# A nanobody against a PadR family transcriptional regulator

The nanobody covers a patch of this PadR family transcriptional regulator formed mainly by two helical stretches and their adjoining loops. Nothing here has been made or tested: the structures and binding effects are all predictions.

Target sequence: MRKRGRMQLDEQYAIRLSRLIEPAVLYLLGTGAAAHGYDLLSEVNAMGLTETQVDPGAVYRVLRQLEGEGAVASTWDTSGGGPARRNYELTELGRARLASWVTVIARRAEAMQEFAKHAQELLDKG

Starting nanobody: DVQLQASGGGSVQAGGSLRLSCVASQNISKVFGMGWYRQVPGSQRERVALIGRQGTNYAGSVEGRFTISRDNAKNSIYLQMNNLKPEDSAVYYCRALWKRPYWGQGTQVTVSS

Structure prediction before any mutation:
């Protein structure tokens, strides 16, 4: 039971970090940095917002969810020399969702920075 | 706006090496990522290598042969290309992801067999 409790907490932490795939994808689409799922994966991993390498399936699942909710739209891109690829674009609803993420992320980042500052000051008063 | 100046292209024999350089006009330590892309006529521009906050990644076709690196003091990234093959021939572009993607001018790499 206690081992399962620790594993559940570690699993919940990993799940929470993976929630940042969504704001990363929304941002990348909004900037035009990538439009295809595989390119989005490469950009998300380089960005490092999730702190760990992201499973390719997770990005495609996020894209499917966002499309189903109307936050992104897709078309088939046949302009390249290779097979057709699904091209994603950010919608107005997707921009609103990203704005909500910005608020949440900014607030959390501020709290974490303030905590680190105060904790360091405590340690320096030794 | 960010301006990017790429250099270091040229002609080499297969098996040879080249090093590309890209200098940015602004501080690159805070960008989400920089990288190298390449394009042959008639094809889409494709990723070669990215360098960001969490490290690097490479296209499968170049992994083990190419190394991307960053020198924040010089606002530069580099692409060391070893064991070059004719299929590596392309125009190479550097890119910085700031508030939007910014692209450098291309530099031609030609690998002859």
């Amino acid at each position: 039971m206690r081992k399962r409790g620790r594993m559940q907490l570690d699993e919940q932490y990993a799940i929470r970090l993976s929630r940042l795939i969504e704001p990363a994808v929304l941002y990348l689409l909004g900037t035009g940095a990538a439009a295809h799922g595989y390119d989005l994966l490469s950009e998300v991993n380089a960005m490092g917002l999730t702190e760990t390498q992201v499973d390719p399936g997770a990005v495609y699942r996020v894209l499917r969810q966002l499309e189903g909710e109307g936050a992104v739209a897709s078309t088939w891109d046949t302009s390249g020399g290779g097979p057709a690829r699904r091209n994603y674009e950010l919608t107005e609803l997707g921009r609103a969702r990203l704005a909500s993420w910005v608020t949440v992320i900014a607030r959390r980042a501020e709290a974490m920075q303030e905590f680190a500052k105060h904790a360091q000051e405590l340690l320096d008063k030794g | 706006d960010v301006q990017l100046q790429a250099s270091g292209g040229g002609s080499v024999q297969a098996g040879g090496s080249l090093r590309l350089s890209c200098v940015a006009s602004q501080n690159i330590s805070k960008v989400f990522g920089m990288g190298w892309y390449r394009q042959v006529p008639g094809s889409q521009r494709e990723r070669v290598a990215l360098i960001g906050r969490q490290g690097t990644n490479y296209a499968g076709s170049v992994e083990g042969r190419f190394t991307i690196s960053r020198d924040n003091a010089k606002n530069s990234i580099y692409l060391q290309m070893n064991n070059l093959k004719p299929e590596d021939s392309a125009v190479y572009y550097c890119r910085a992801l700031w508030k939007r993607p910014y692209w450098g001018q291309g530099t031609q790499v030609t690998v002859s067999s």

Numbering is sequential along each chain, without an antibody scheme. One target stretch carries Y27 and T31, followed by loop residues G32 and A33; the other carries S42, E43, A46 and M47, followed by G48. All mutations are in the nanobody, and the starting design is the current lead until something outranks it.

## Trial 1: G52S+R95T+K99Y

R95 in CDR3 forms a salt bridge with target E43, while G52 in CDR2 grazes target A46 and K99 in CDR3 grazes target Y27 and T31. The variant is predicted to bind worse. Its pose is uncertain, but threonine cannot replace the charge pair, a plausible cost.

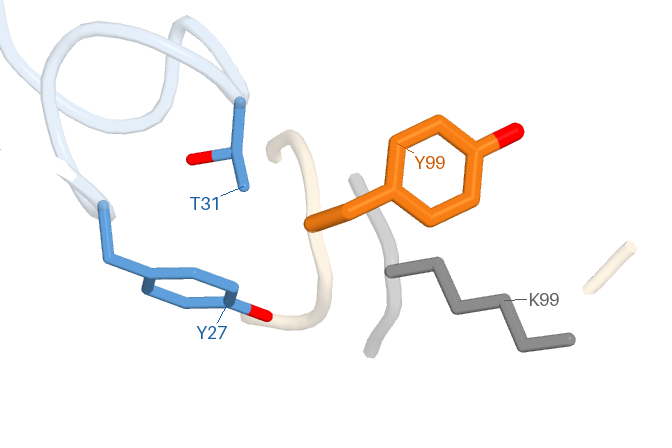
K99Y overlaid on the earlier pose, with the old side chain gray, the new one orange, and target Y27 and T31 blue. Here and below, any dashes link polar atoms that lie close in one sampled model; the discussion ignores those that don't recur across predictions.

## Trial 2: F32Y+G52F+R53I

F32 in CDR1 rests against target Y27 and M47. In CDR2, G52 skims target A46, while R53 makes a backbone-to-backbone hydrogen bond with that residue and leans on target M47. These mutations are expected to hurt badly. No reliable pose emerges; a phenyl ring may be too large for the glycine's place.

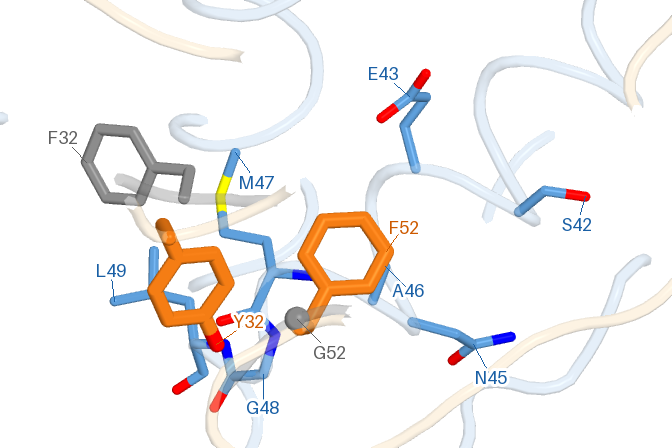
F32Y and G52F overlaid on the earlier pose, near target A46, M47 and G48.

## Trial 3: R53D+L97F

R53 contacts target A46 and M47, and L97 in CDR3 sits against target A33. Binding is predicted to be much worse. The new contacts are unknown, though aspartate brings negative charge toward a helix already bearing a glutamate, and phenylalanine could crowd the target loop.

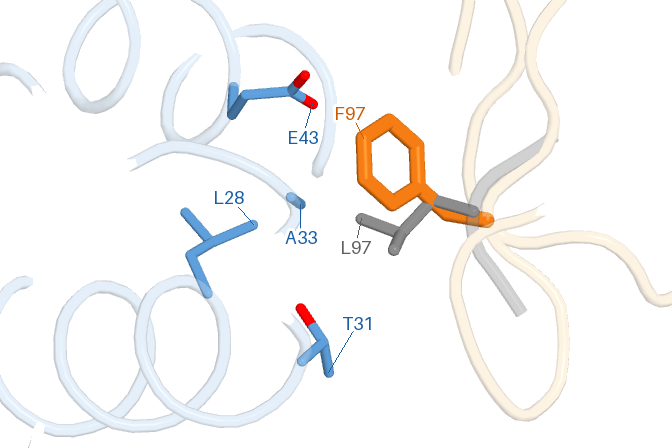
L97F overlaid on the earlier pose, near target L28, T31 and A33.

## Trial 4: R53V+R95Y+L97M

Here the same two positions, on target A46, M47 and A33, change along with R95, the partner of target E43. The combination is predicted to be very harmful. It cannot be placed with confidence, but the missing salt bridge is a likely contributor, since tyrosine is uncharged.

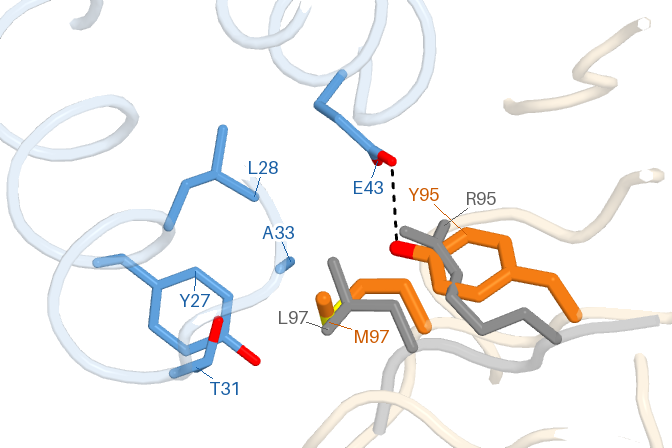
R95Y and L97M with target Y27, T31, A33 and E43.

## Trial 5: N57T+R100V

N57 in CDR2 lies against target S42 and hydrogen-bonds to its backbone; R100 in CDR3 only brushes target T31. The pair is expected to hurt. Although the geometry is unresolved, the shorter reach of threonine may break that hydrogen bond.

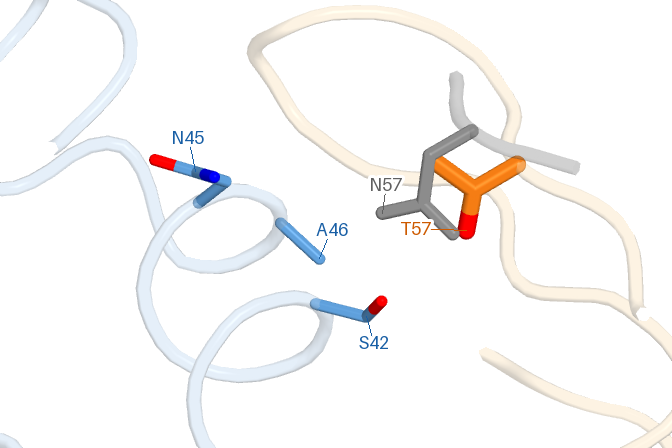
N57T with target S42, N45 and A46.

## Trial 6: F32W+L97V+K99R

F32 covers target Y27 and M47, L97 meets target A33, and K99 just reaches target Y27 and T31. This variant is predicted to bind worse and has no dependable pose. Each mutation keeps its chemical class, which suggests that size and shape matter here too.

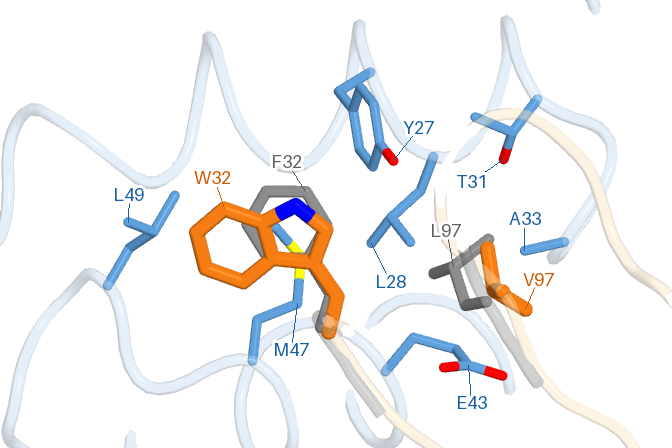
F32W and L97V with target Y27, A33 and M47.

## Trial 7: G52R+N57S+R95D

G52 lies near target A46, N57 bonds to the backbone of target S42, and R95 pairs with target E43. The mutations are predicted to be strongly harmful. New contacts cannot be assigned, but aspartate would probably repel the glutamate that arginine attracts.

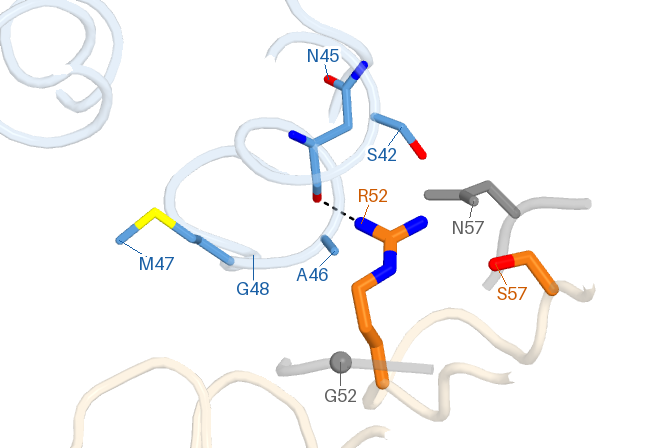
G52R and N57S with target S42, A46 and M47.

## Trial 8: F32H+L50V+Q54N

F32 touches target Y27 and M47. In CDR2, L50 spans target S42, E43 and A46, while Q54 lies along target G48, E51 and T52, hydrogen-bonding to the E51 backbone. The set is expected to hurt considerably. No clear pose results; smaller side chains may loosen several contacts at once.

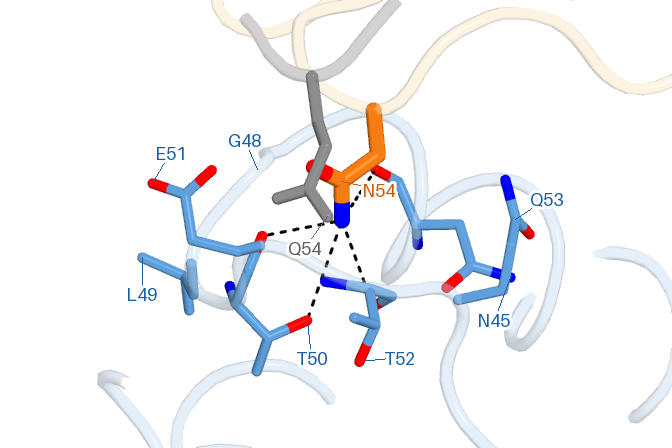
Q54N with target G48, E51 and T52.

## Trial 9: G33L+G55A

Neither G33 in CDR1 nor G55 in CDR2 has a consistent target contact. This variant is predicted to bind better and becomes the current lead.

L33 now packs against target A46 and M47, and A55 against target A46. The pose shifts: the backbone hydrogen bond to target A46 passes from R53 to G52, N57 also reaches that alanine, and Q54 leaves target G48 and E51. Burying more nonpolar surface probably explains the gain, perhaps helped by stiffer loops, though the two mutations cannot be credited separately.

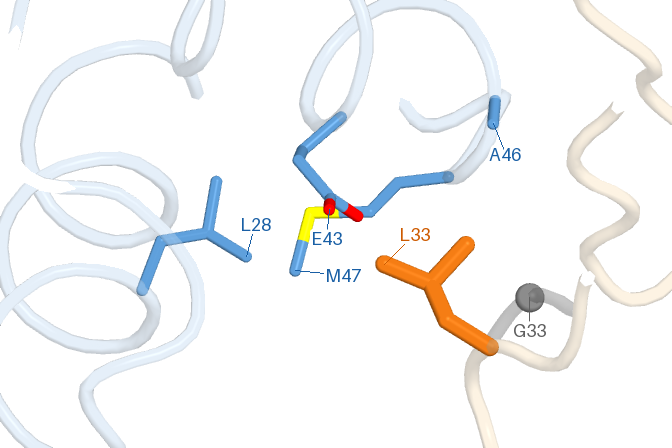
G33L with target E43, A46 and M47.

## Trial 10: L97T+R100E

In the current lead, L97 rests on target T31 and A33, and R100 grazes target T31. Changing both is predicted to be very harmful. The pose is uncertain, but threonine offers less nonpolar surface, and the charge reversal may add a penalty.

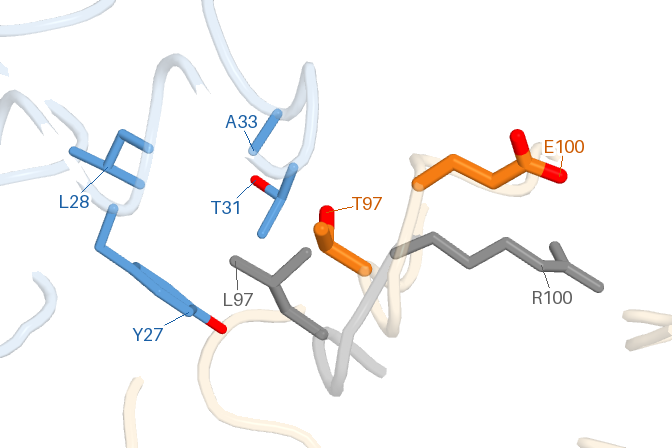
L97T and R100E with target Y27, T31 and A33.

## Trial 11: F32M+G52S+Q54L

At this point F32 touches target M47, G52 shares a backbone hydrogen bond with target A46, and Q54 has no stable partner. The mutations are expected to help, and all three join the current lead.

M32 reaches both Y27 and M47 of the target. S52 hydrogen-bonds to the backbone of target A46 and M47 and nestles against the latter. L54 covers target G48, while L50 loses target S42. A small hydroxyl plausibly suits the exposed carbonyls at a helix end, and flexible methionine may fit the shifted pose. G52S also appears in the unfavorable trial 1, so its companions or the pose probably matter.

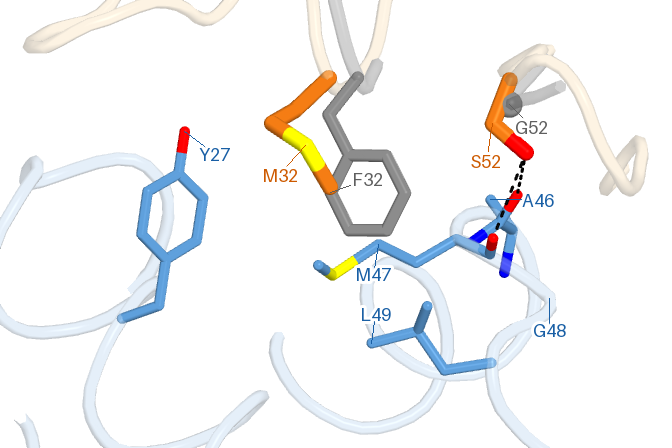
F32M and G52S with target Y27, A46 and M47.

## Trial 12: L33M+S52T+L54S

L33 contacts target E43, A46 and M47, S52 bonds to the backbone of the last two, and L54 lies over target G48. The variant is predicted to bind far worse, with no trustworthy pose. Threonine's extra methyl could crowd the helix end, and serine at 54 gives up nonpolar bulk.

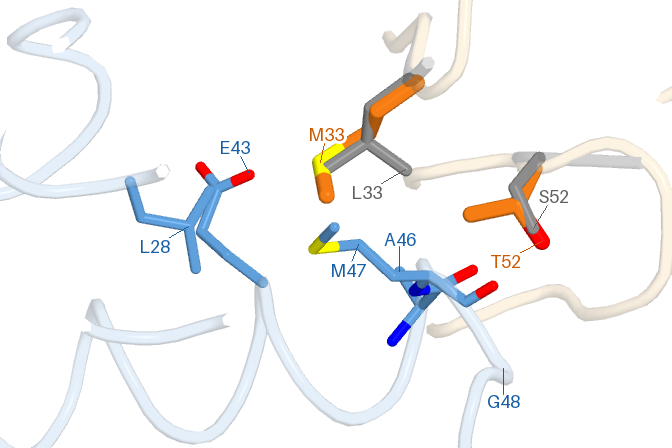
L33M and S52T overlaid on the earlier pose, near target E43, A46 and M47.

## Trial 13: M32V+P101S

M32 bridges target Y27 and M47, and P101 in CDR3 sits on target G32. This pair is expected to hurt severely. Its contacts are unresolved, but valine may be too short to span both target side chains, and removing proline could loosen CDR3.

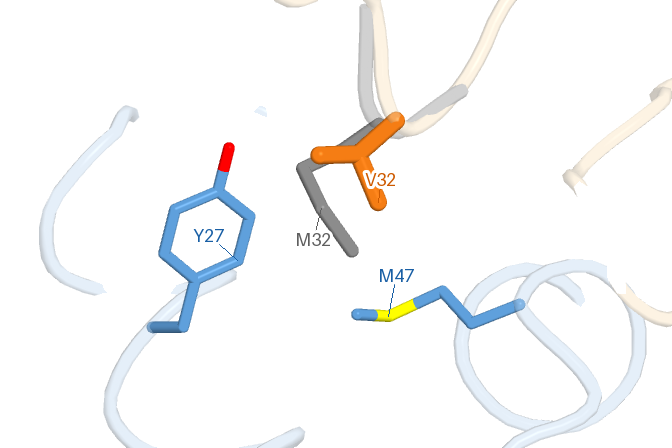
M32V overlaid on the earlier pose, near target Y27 and M47.

## Trial 14: L33R+L54F

L33 lies against target E43, A46 and M47, and L54 against target G48. Much worse binding is predicted, and no convincing pose appears. Despite the nearby glutamate, arginine would probably bury its charge against nonpolar residues; the larger ring at 54 may also contribute.

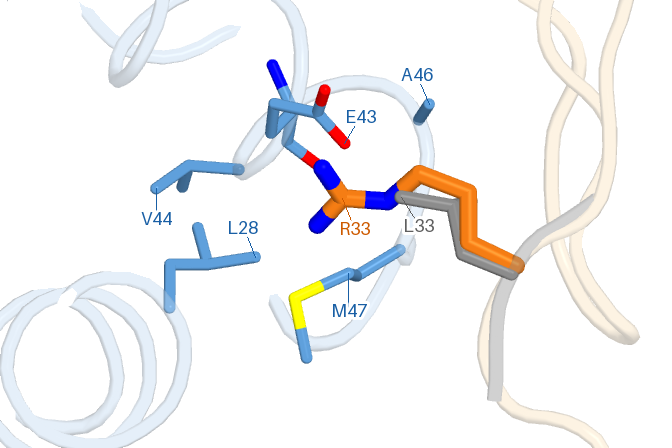
L33R overlaid on the earlier pose, near target E43, A46 and M47.

## Trial 15: S52V+R95H+L97Y

S52 bonds to the backbone of target A46 and M47, R95 pairs with target E43, and L97 touches target T31 and A33. Replacing them is predicted to be highly harmful. The complex is poorly defined, but valine lacks a hydroxyl and histidine is short and mostly neutral, so both polar anchors are probably lost.

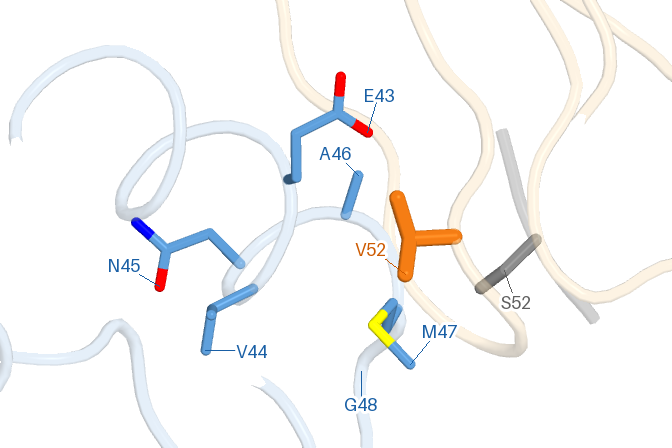
S52V overlaid on the earlier pose, near target A46, M47 and G48.

## Trial 16: W98G+K99T+P101V

In CDR3, W98 hydrogen-bonds through its backbone to target Y27, K99 brushes target T31, and P101 rests on target G32. The changes are predicted to be helpful and are carried into the current lead.

G98 keeps the hydrogen bond, which needs no side chain, and T99 still only grazes target T31. V101 settles on target A33, and L97 gains contact with target Y27. Removing the bulky indole and rigid proline may let the loop fit more closely, although no single mutation is isolated.

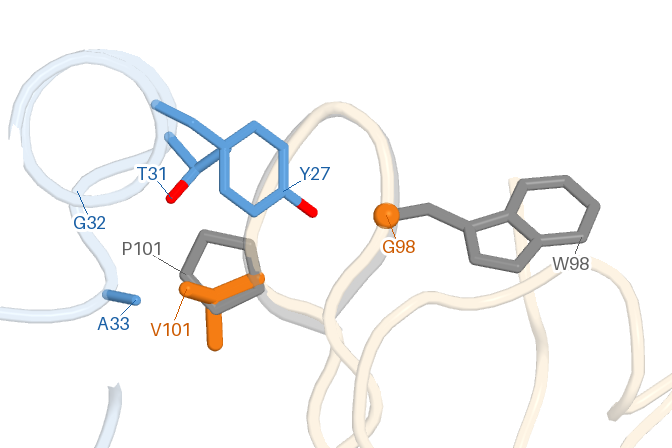
W98G and P101V with target Y27, T31, G32 and A33.

## Trial 17: L33N+R95N

L33 covers target A46 and M47, and R95 holds the salt bridge to target E43. The two asparagines are expected to hurt greatly. Without a reliable pose, the likeliest reading is that nonpolar packing and charge pairing disappear together.

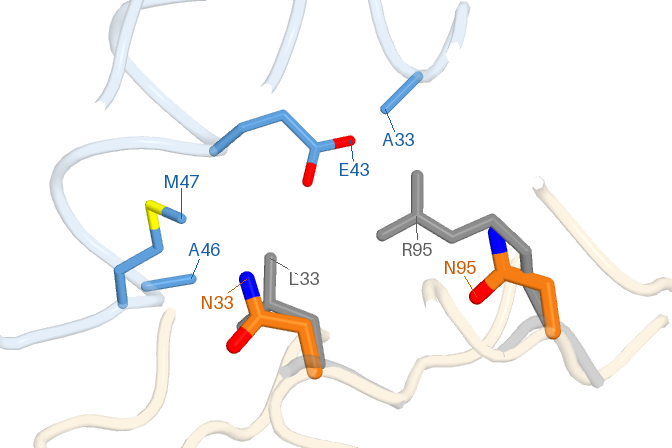
L33N and R95N overlaid on the earlier pose, near target E43, A46 and M47.

## The design carrying G33L+G55A, F32M+G52S+Q54L and W98G+K99T+P101V

The best design overall comes from trial 16. It is predicted to bind far better than the start, with moderate confidence in the modelled interface.

Final nanobody: DVQLQASGGGSVQAGGSLRLSCVASQNISKVMLMGWYRQVPGSQRERVALISRLATNYAGSVEGRFTISRDNAKNSIYLQMNNLKPEDSAVYYCRALGTRVYWGQGTQVTVSS

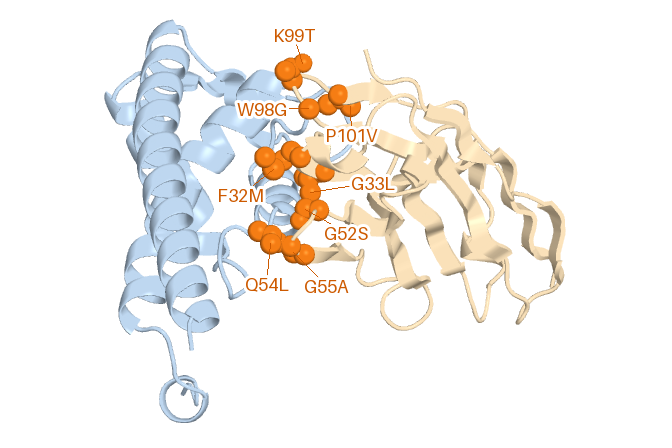
The final complex, with the target pale blue, the nanobody pale orange, and side chains that differ from the start as orange spheres.

## What this target wants from a binder

The predictions favor nonpolar cover over target A46, M47 and G48, supplied by nanobody M32, L33, L50, L54 and A55, with a small serine at 52 bonding to the backbone at the helix end. Beside this patch, target E43 takes a salt bridge from R95 and a hydrogen bond from framework Y37, while target S42 meets framework R47 and CDR2's N57. Along target Y27, T31 and A33, the favored CDR3 offers aliphatic L97 and V101 and a backbone hydrogen bond from position 98, where glycine suffices.

Every variant that replaces R95 or L97 is predicted to bind worse, as is every one with a polar residue at 33 or a bulky or branched residue at 52. These mutations always come with others, so they are patterns to avoid, and their individual costs remain uncertain.